# An antibody Fv against a Ferrimonas thioesterase domain protein

The target, a thioesterase domain protein from Ferrimonas: MHTQWIQQLTALWHSTIPIAAQMGIRATDFDGDTLTTEADFAANQNLHGTMFAGSIYSHATLTGWGRVWLALQAQGLAGDIVLAEGQIHYRKPVTEAPQCRCTAQAVDLSALREGRNARVSLTVTLGQAARFEGRFVVLPVVPSEP

The starting Fv, with heavy (HC) and light (LC) chains each numbered sequentially: VH: QVQLQQSGPGLVKPSGTLSLTCAVSGASVTSPAFWSWVRQSPGRGLEWIGGIFSSDIIFYSPSLKSRVTMSVDQPKNQFSLHLTSVTAADTAVYYCARMNFRDDYWGQGTLVTVSS VL: DIQLTQSPSSLSVSVGDRVTITCRASQAVTRFLAWYQQKPGKAPKLLLYAARRLQSGVPSRFSGSGSGTDFTLTISSLQPEDFATYYCQHFLPPPFFGGGTKVEIK

In silico complex, binder last:
């Protein structure tokens, strides 16, 4: 249980990405491997009373982003996380408050220690309703500069 | 547009409880931001005491965690600070603030003196 | 938790001087660093956010630079209204302040 990290992650999203706050996207659990997130249902509905596909994509993207961020915290590293490519497959309508999950083990961020970009591919699932595959690039941050 | 108005007593006895309230207008106290308390002892720097980001996400300064509680009164659109077991070292100007990544709003400040 | 160390703690300077204030974080904070200005008897006010972005109404003589652990606030040509105390703050909780830098008239 990493309660402080998931609270920091939610606060980071809501304070720096205003639309994420309006969607109610929040980190709810992290066990060291799997990040679990939720979003509001009502704020994200379409005309059919199911969840708007754009909100599903945004929720999945931030879940992948958050999993990379957690790997950075766990390894004592910093970097700017950018989504380079995202693909989503919608399989079923979402009819209740959604939950995304992203499982990753041994996320390799060693390139950052050498001042190079790190590349991380992740899969995010929303139950049986959607599957997102993202390629993230983490840009190094120079700790000091004369 | 967003305004913060502080209230609470300016004199507190040693070993007592310092209690301050910040009334918010122009925004909901439940909106995501650090609804914070910050203090400044005479001639000293700013010290962040703690903050409520949302009703269920609260952070406290580790040095004060054992003595501090903060709360939100949503119907009144207010948030409050309680600091127990005060000593002269807690004499300071106390500010409430709404801190966000891109903006800030501050209360007027309240000098709280801890004295017998 | 991220600690911030400001230097210098004070400066004695003249109008027109170039002023440089530094803030060092105990670990990397990317762009989540803010600078505040505080005049005596007043609440602080946000001057720069995201390390280098000027808040609305802040004159262009103020600038910020840095990333990672080392950050700098620069005033290119000090004006009389710029005599104040300056604080850095990282935004991520806990959002501690640096110790402050008092900029005084020489």
């Amino acid at each position: 249980m990493h309660t402080q990290w998931i609270q920091q992650l939610t606060a980071l999203w809501h304070s720096t990405i205003p639309i994420a706050a309006q969607m109610g996207i929040r980190a709810t659990d992290f066990d060291g491997d799997t990040l679990t997130t939720e979003a509001d249902f009502a704020a994200n509905q379409n005309l059919h009373g199911t969840m708007f596909a754009g909100s599903i994509y945004s929720h999945a993207t931030l879940t992948g982003w958050g999993r990379v961020w957690l790997a950075l915290q766990a390894q004592g590293l910093a970097g700017d996380i950018v989504l380079a490519e995202g693909q989503i497959h919608y399989r079923k309508p979402v009819t209740e408050a959604p939950q995304c999950r992203c499982t990753a083990q041994a996320v390799d961020l060693s390139a950052l220690r050498e001042g190079r970009n790190a590349r991380v591919s992740l899969t995010v699932t929303l139950g049986q309703a959607a599957r997102f595959e993202g390629r993230f690039v983490v840009l190094p941050v120079v700790p000091s500069e004369p | 547009q967003v305004q913060l108005q502080q209230s609470g007593p300016g004199l507190v006895k040693p070993s007592g409880t310092l209690s301050l309230t910040c009334a918010v207008s122009g925004a909901s106290v439940t909106s995501p931001a650090f609804w914070s308390w910050v203090r400044q002892s005479p001639g000293r720097g700013l010290e962040w005491i703690g903050g409520i980001f949302s009703s269920d996400i609260i952070f406290y300064s580790p040095s004060l965690k054992s003595r501090v509680t903060m709360s939100v009164d949503q119907p009144k659109n207010q948030f409050s600070l309680h600091l127990t077991s005060v000593t002269a070292a807690d004499t300071a100007v106390y500010y409430c603030a709404r801190m966000n990544f891109r903006d800030d709003y501050w209360g007027q400040g309240t000098l709280v003196t801890v004295s017998s | 938790d991220i600690q911030l160390t400001q230097s210098p703690s004070s400066l004695s300077v003249s109008v027109g001087d170039r002023v440089t204030i530094t803030c060092r974080a105990s670990q990397a904070v990317t762009r989540f660093l803010a600078w505040y200005q505080q005049k005596p008897g007043k609440a602080p006010k946000l001057l720069l956010y995201a390390a280098r972005r000027l808040q609305s109404g802040v004159p262009s003589r103020f600038s910020g630079s840095g990333s990672g652990t080392d950050f700098t606030l620069t005033i290119s040509s000090l004006q009389p209204e710029d005599f104040a105390t300056y604080y850095c703050q990282h935004f991520l909780p806990p959002p501690f302040f640096g110790g402050g830098t008092k900029v005084e008239i020489k």

All structures and binding outcomes here come from computation, and nothing has been measured.

## CDR loops along the target's N-terminal helix

Step 1 swaps HC Ser54 to Leu and LC Phe32 to Leu, and the interface is predicted to become stronger. In CDR-H2, the serine has no stable partner, whereas leucine reaches target His14, and nearby HC Asp56 gains a salt bridge to target Arg26. In CDR-L1, LC Leu32 keeps the phenylalanine's contact with target Leu12, though LC Thr30 loses its packing against target Val141. The CDR-H2 gains plausibly explain the result. This design becomes the parent sequence, the baseline for comparison.

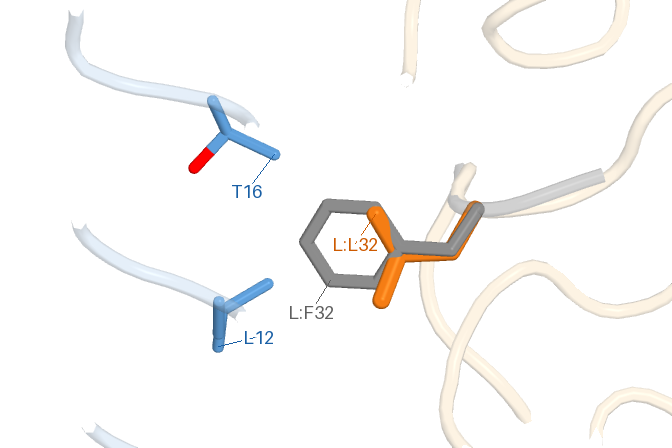
LC Phe32 to Leu near target Leu12 and Thr16, with the old side chain gray, the new one orange and target residues blue. The close-ups each come from a single predicted structure, whose polar contacts are dashed; a bond that most other predictions lack is treated as absent in the text.

Step 2 swaps HC Asn100 to Gly, LC Val29 to Ile and LC Phe91 to Trp, and predicted affinity improves over the parent sequence. The first two give up only glancing contacts. In CDR-L3, tryptophan covers target Ser15 as phenylalanine did, with a broader ring. HC Phe101 replaces HC Phe53 against that serine, and LC Pro93 gains target Ala11. A closer fit around these small helix residues may be the benefit. All three swaps carry forward.

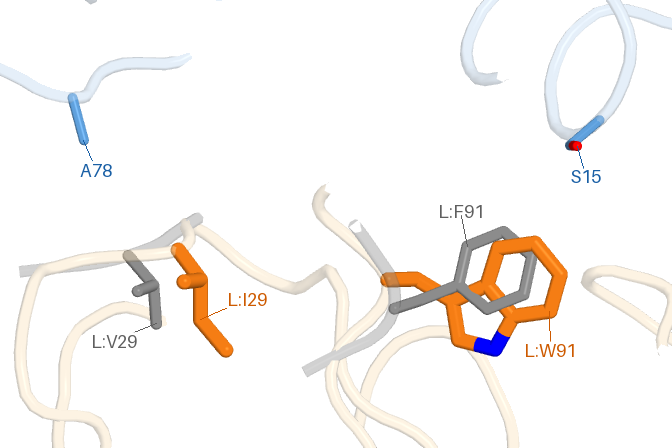
LC Phe91 to Trp and LC Val29 to Ile, with target Ser15 and Ala78.

Step 3 swaps HC Ile57 to Gly, HC Phe101 to Tyr and LC Leu92 to His, which sharply lowers predicted affinity from the parent's baseline. Glycine has no side chain to replace isoleucine's packing on target Gln7 and Thr10, and the Arg26 salt bridge disappears. In CDR-H3, tyrosine keeps target Thr16 but loses Ser15. Histidine still lies against target Trp69 and adds a hydrogen bond to Gln73, but new polar contacts apparently cannot offset the losses. The parent stays.

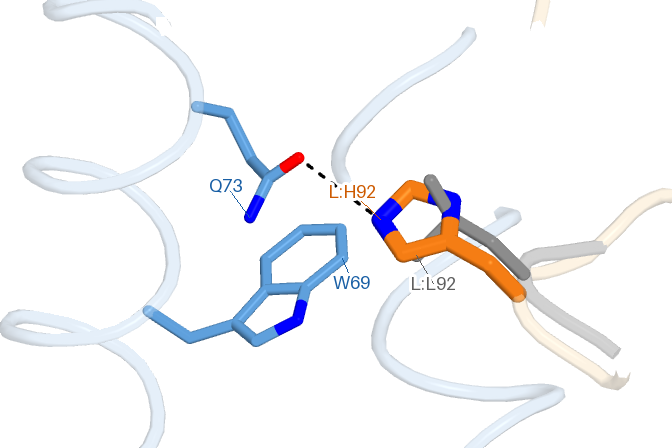
LC Leu92 to His, with target Trp69 and Gln73.

Step 4 swaps HC Leu54 to Ser, HC Arg102 to Lys and LC Pro93 to Phe, and the modelled complex weakens greatly. Restoring serine gives up both the packing on target His14 and the Arg26 salt bridge, suggesting that leucine helps seat CDR-H2. Lysine, lacking arginine's branched hydrogen-bonding tip, does not keep its bond to the target Thr16 backbone. Phenylalanine retains proline's contacts with target Gln8 and Ala11 but loses Leu12. None is kept.

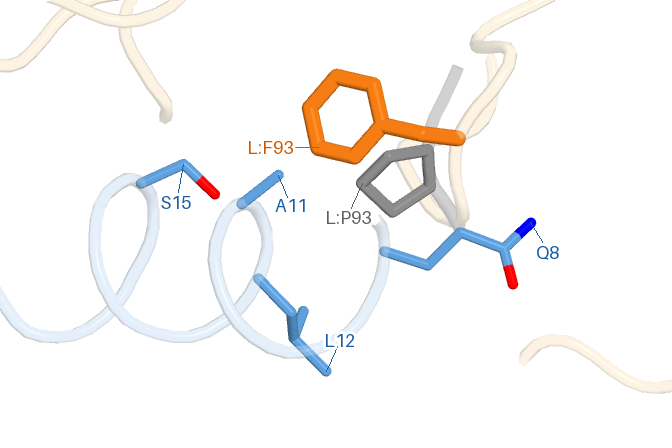
LC Pro93 to Phe, with target Gln8, Ala11, Leu12 and Ser15.

Step 5 swaps HC Ile57 to Ser, HC Phe101 to Tyr and LC Arg52 to Met, and the predicted consequence is much weaker binding. This time tyrosine holds both target Ser15 and Thr16, and LC position 52 has no lasting contact before or after. Suspicion therefore falls on serine, which, like glycine, seems too small to cover target Gln7 and Thr10. The salt bridge also goes, as does the contact of HC Phe59 with target Gln8. The parent is unchanged.

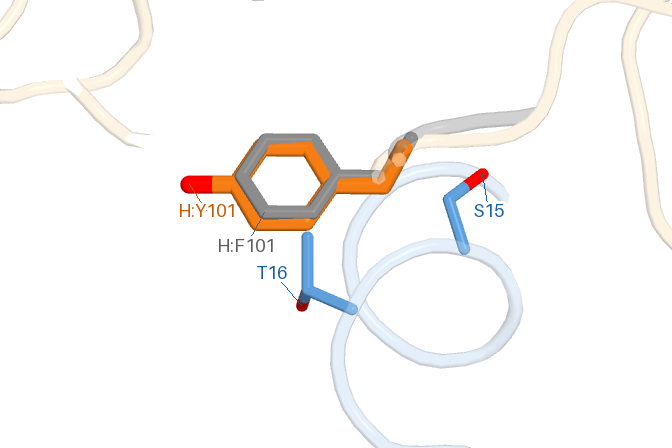
HC Phe101 to Tyr, with target Ser15 and Thr16.

## CDR-H2, CDR-H3 and CDR-L3

Step 6 swaps HC Phe53 to Leu, LC Arg52 to Val and LC Leu92 to Gln, and the interface is expected to become far weaker. HC Leu53 still meets target Ala11 and His14, and LC position 52 remains out of contact. Glutamine, however, only grazes target Trp69, whose ring probably suits leucine's nonpolar surface better. The salt bridge and the contact of LC Leu32 with target Leu12 are also lost. The swaps are dropped.

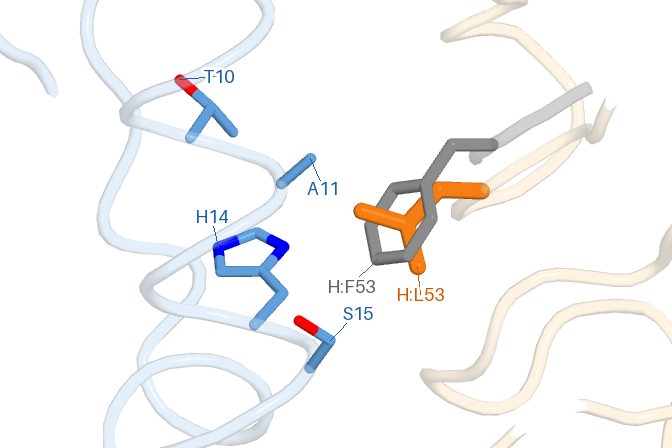
HC Phe53 to Leu, with target Thr10, Ala11, His14 and Ser15.

Step 7 swaps LC Gln55 to Ala and LC Pro93 to Ala, and predicted affinity declines from the parent sequence. LC position 55, in CDR-L2, has no stable partner either way. LC Ala93 keeps the hydrogen bond to target Gln8, which uses the binder's backbone, but loses proline's packing on target Ala11 and Leu12. That is the visible cost, although the two swaps are not separated. Neither carries forward.

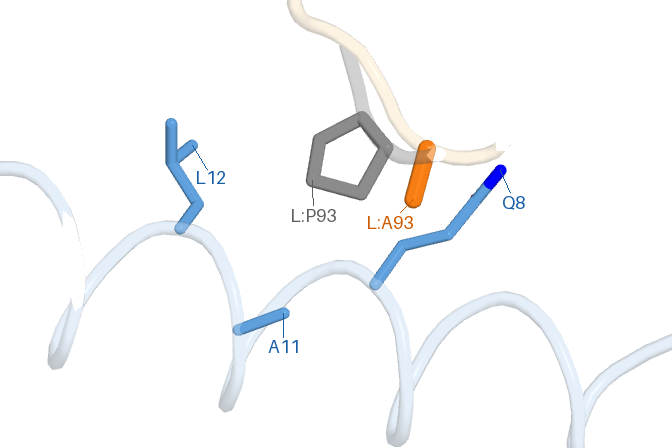
LC Pro93 to Ala, with target Gln8, Ala11 and Leu12.

Step 8 swaps HC Leu54 to Ile, HC Asp56 to Asn and HC Phe101 to Leu, which lowers predicted affinity relative to the parent. Isoleucine still reaches target His14. Asparagine resembles aspartate in shape but lacks its charge, and the pairing with target Arg26 ends. HC Leu101 touches target Thr16 but not Ser15, and HC Arg102 loses its hydrogen bond. Both the charge and the ring may matter, and the parent keeps them.

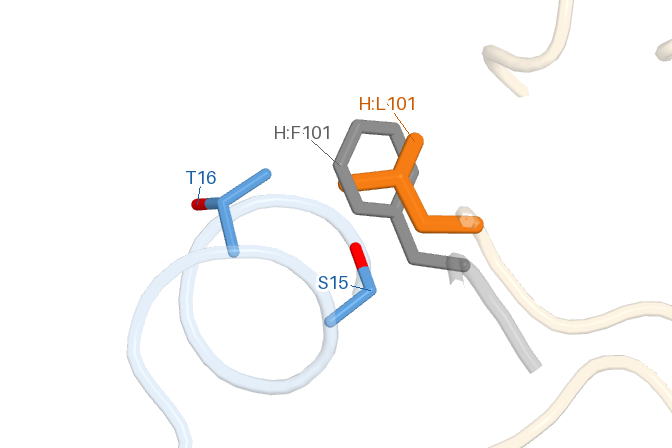
HC Phe101 to Leu, with target Ser15 and Thr16.

Step 9 swaps HC Asp56 to Phe, HC Ile57 to Leu and LC Ala28 to Trp, and the computed complex weakens severely. No reliable binding arrangement emerges, so the new contacts are unknown. Phenylalanine cannot form aspartate's salt bridge, leucine reshapes the side chain on target Gln7 and Thr10, and tryptophan adds bulk where alanine just brushes target Ala78 and Val141. Any could contribute, and none is kept.

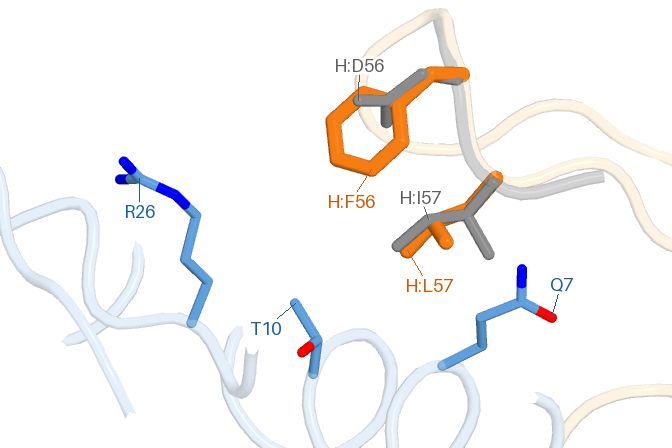
HC Ile57 to Leu and HC Asp56 to Phe, with target Gln7, Thr10 and Arg26.

Step 10 swaps HC Phe53 to Thr, HC Phe59 to Tyr and LC Ala28 to Ile, with much weaker binding as the predicted consequence. Threonine loses the ring's contacts with target Ala11 and His14. Tyrosine leaves target Gln7 and Gln8 and only skims Ala11. The salt bridge goes too, suggesting that CDR-H2 shifts as a unit. LC Ile28 gains packing on target Ala78, apparently too little to compensate. The parent stands.

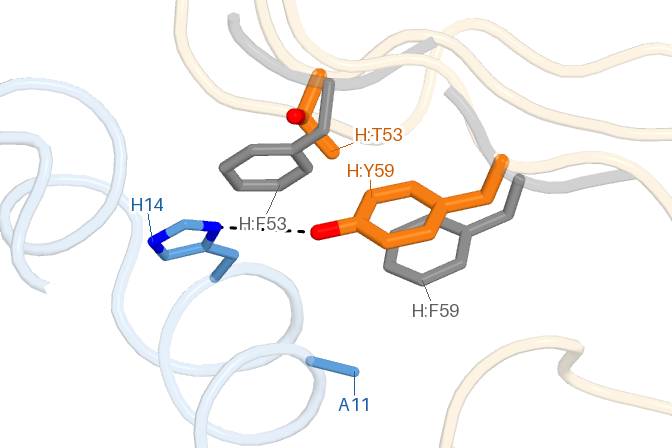
HC Phe59 to Tyr and HC Phe53 to Thr, with target Ala11 and His14 and the old binder overlaid on the new pose.

## CDR-L3 and the surrounding loops

Step 11 swaps HC Ser55 to Gly, LC Pro93 to Ala and LC Pro95 to Phe, and the interface is predicted to become far weaker. The modelled placement is too uncertain to assign contacts. Of the original residues, only LC Pro93 has stable partners, target Gln8, Ala11 and Leu12. Adding a glycine and removing prolines could loosen both loops, but that is conjecture. The swaps are discarded.

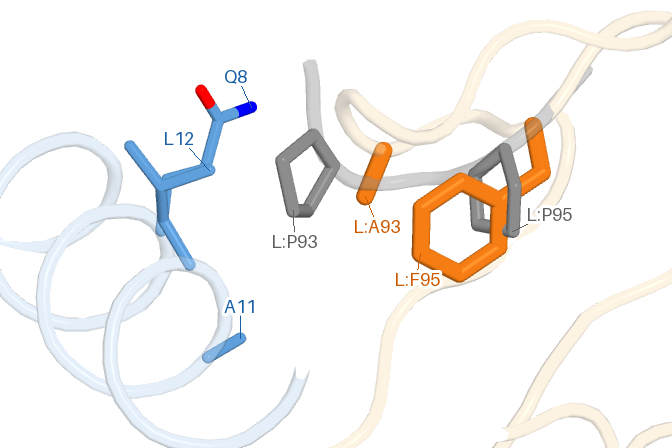
LC Pro93 to Ala and LC Pro95 to Phe, with target Gln8, Ala11 and Leu12.

Step 12 swaps HC Phe34 to Trp, LC Pro93 to Ala and LC Pro95 to Phe, and predicted affinity rises above the parent's. In CDR-H1, tryptophan keeps phenylalanine's contact with target Ala11. LC Ala93 again retains only its backbone bond to target Gln8, and LC Phe95 has no stable partner. Elsewhere, HC Phe59 gains target Gln4, LC Leu92 gains target Gln8, and framework LC Ser67 hydrogen-bonds to the target Val141 backbone.

The LC swaps match step 11, so the contrast lies in adding HC Trp34, keeping HC Ser55, or both. The larger ring may make up for packing lost with LC Pro93. This design is the new parent sequence.

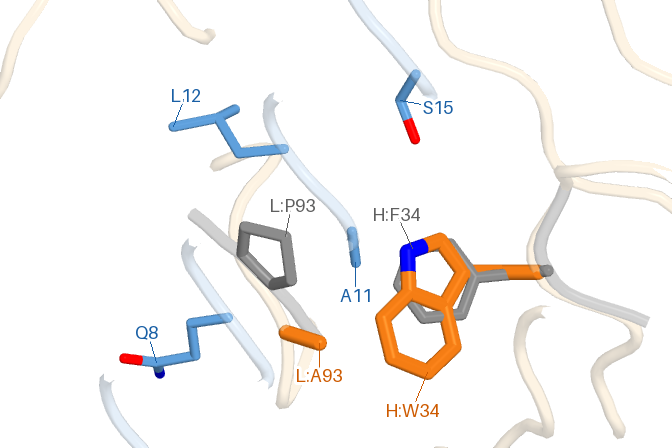
LC Pro93 to Ala and HC Phe34 to Trp, with target Gln8, Ala11, Leu12 and Ser15.

Step 13 swaps HC Arg102 to Gly and LC Leu92 to Tyr, which greatly lowers predicted affinity from the new baseline. No dependable pose is found. Glycine cannot supply arginine's side-chain bond to the target Thr16 backbone, and tyrosine may fit poorly where leucine meets target Gln8 and Trp69. Neither is adopted.

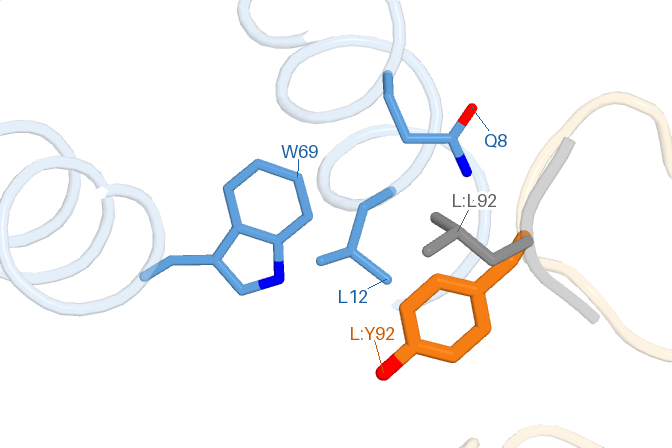
LC Leu92 to Tyr, with target Gln8, Leu12 and Trp69.

Step 14 swaps LC Ile29 to Val and LC Thr30 to Val, and the modelled complex stays about as strong as before. LC position 29 remains marginal. LC Val30 turns threonine's light touches on target Ala78, Gly79 and Asp80 into firmer packing, but LC Ser67 loses its hydrogen bond. These effects may cancel, and the parent is retained.

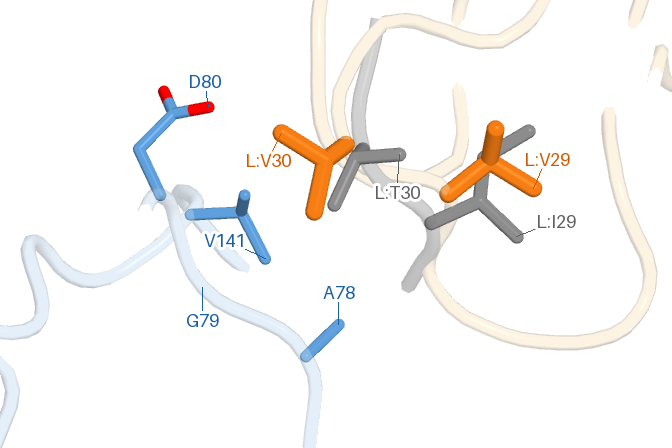
LC Thr30 to Val and LC Ile29 to Val, with target Ala78, Gly79, Asp80 and Val141.

## The whole interface

The best design comes from step 12 and includes the swaps of steps 1 and 2. Its interface is confidently modelled, and its predicted binding is far better than the starting Fv's.

Its sequence: VH: QVQLQQSGPGLVKPSGTLSLTCAVSGASVTSPAWWSWVRQSPGRGLEWIGGIFLSDIIFYSPSLKSRVTMSVDQPKNQFSLHLTSVTAADTAVYYCARMGFRDDYWGQGTLVTVSS VL: DIQLTQSPSSLSVSVGDRVTITCRASQAITRLLAWYQQKPGKAPKLLLYAARRLQSGVPSRFSGSGSGTDFTLTISSLQPEDFATYYCQHWLAPFFFGGGTKVEIK

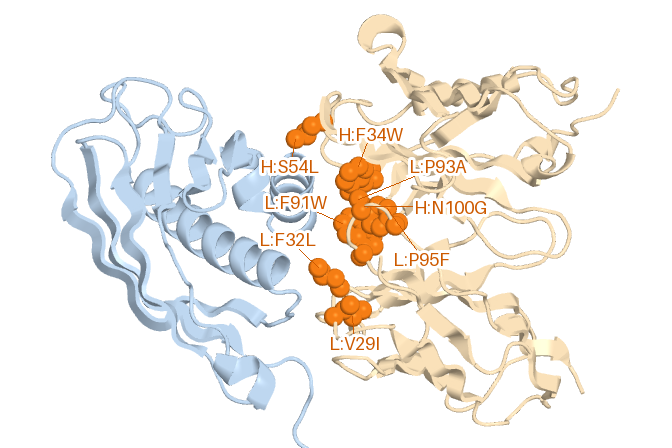
The final complex, with the target pale blue, the binder pale orange and side chains that differ from the start as orange spheres.

The predictions favor nonpolar cover along the target's N-terminal helix, though grouped swaps leave individual contributions uncertain. Aromatic rings at HC 34, 53, 59 and 101 and LC 91 cover the stretch from target Gln4 to Thr16. Aliphatic side chains complete the fit: HC Leu54 on target His14, HC Ile57 on Gln7 and Thr10, LC Leu32 on Leu12, and LC Leu92 on Gln8 and Trp69.

Around this core, they favor complementary polar groups. HC Asp56 pairs with target Arg26, LC Arg31 with target Asp80, and HC Arg102 with the target Thr16 backbone. The LC Ala93 backbone bonds to target Gln8, while LC Ser67 and Gly68 hold the target Val141 backbone.

They disfavor designs that shrink HC 53, 54 or 57, remove the charge at HC 56, or replace HC Arg102 or LC Leu92. Above all, the predictions favor preserving the fit of CDR-H2, whose salt bridge repeatedly disappears in weaker designs even when the aspartate itself is untouched.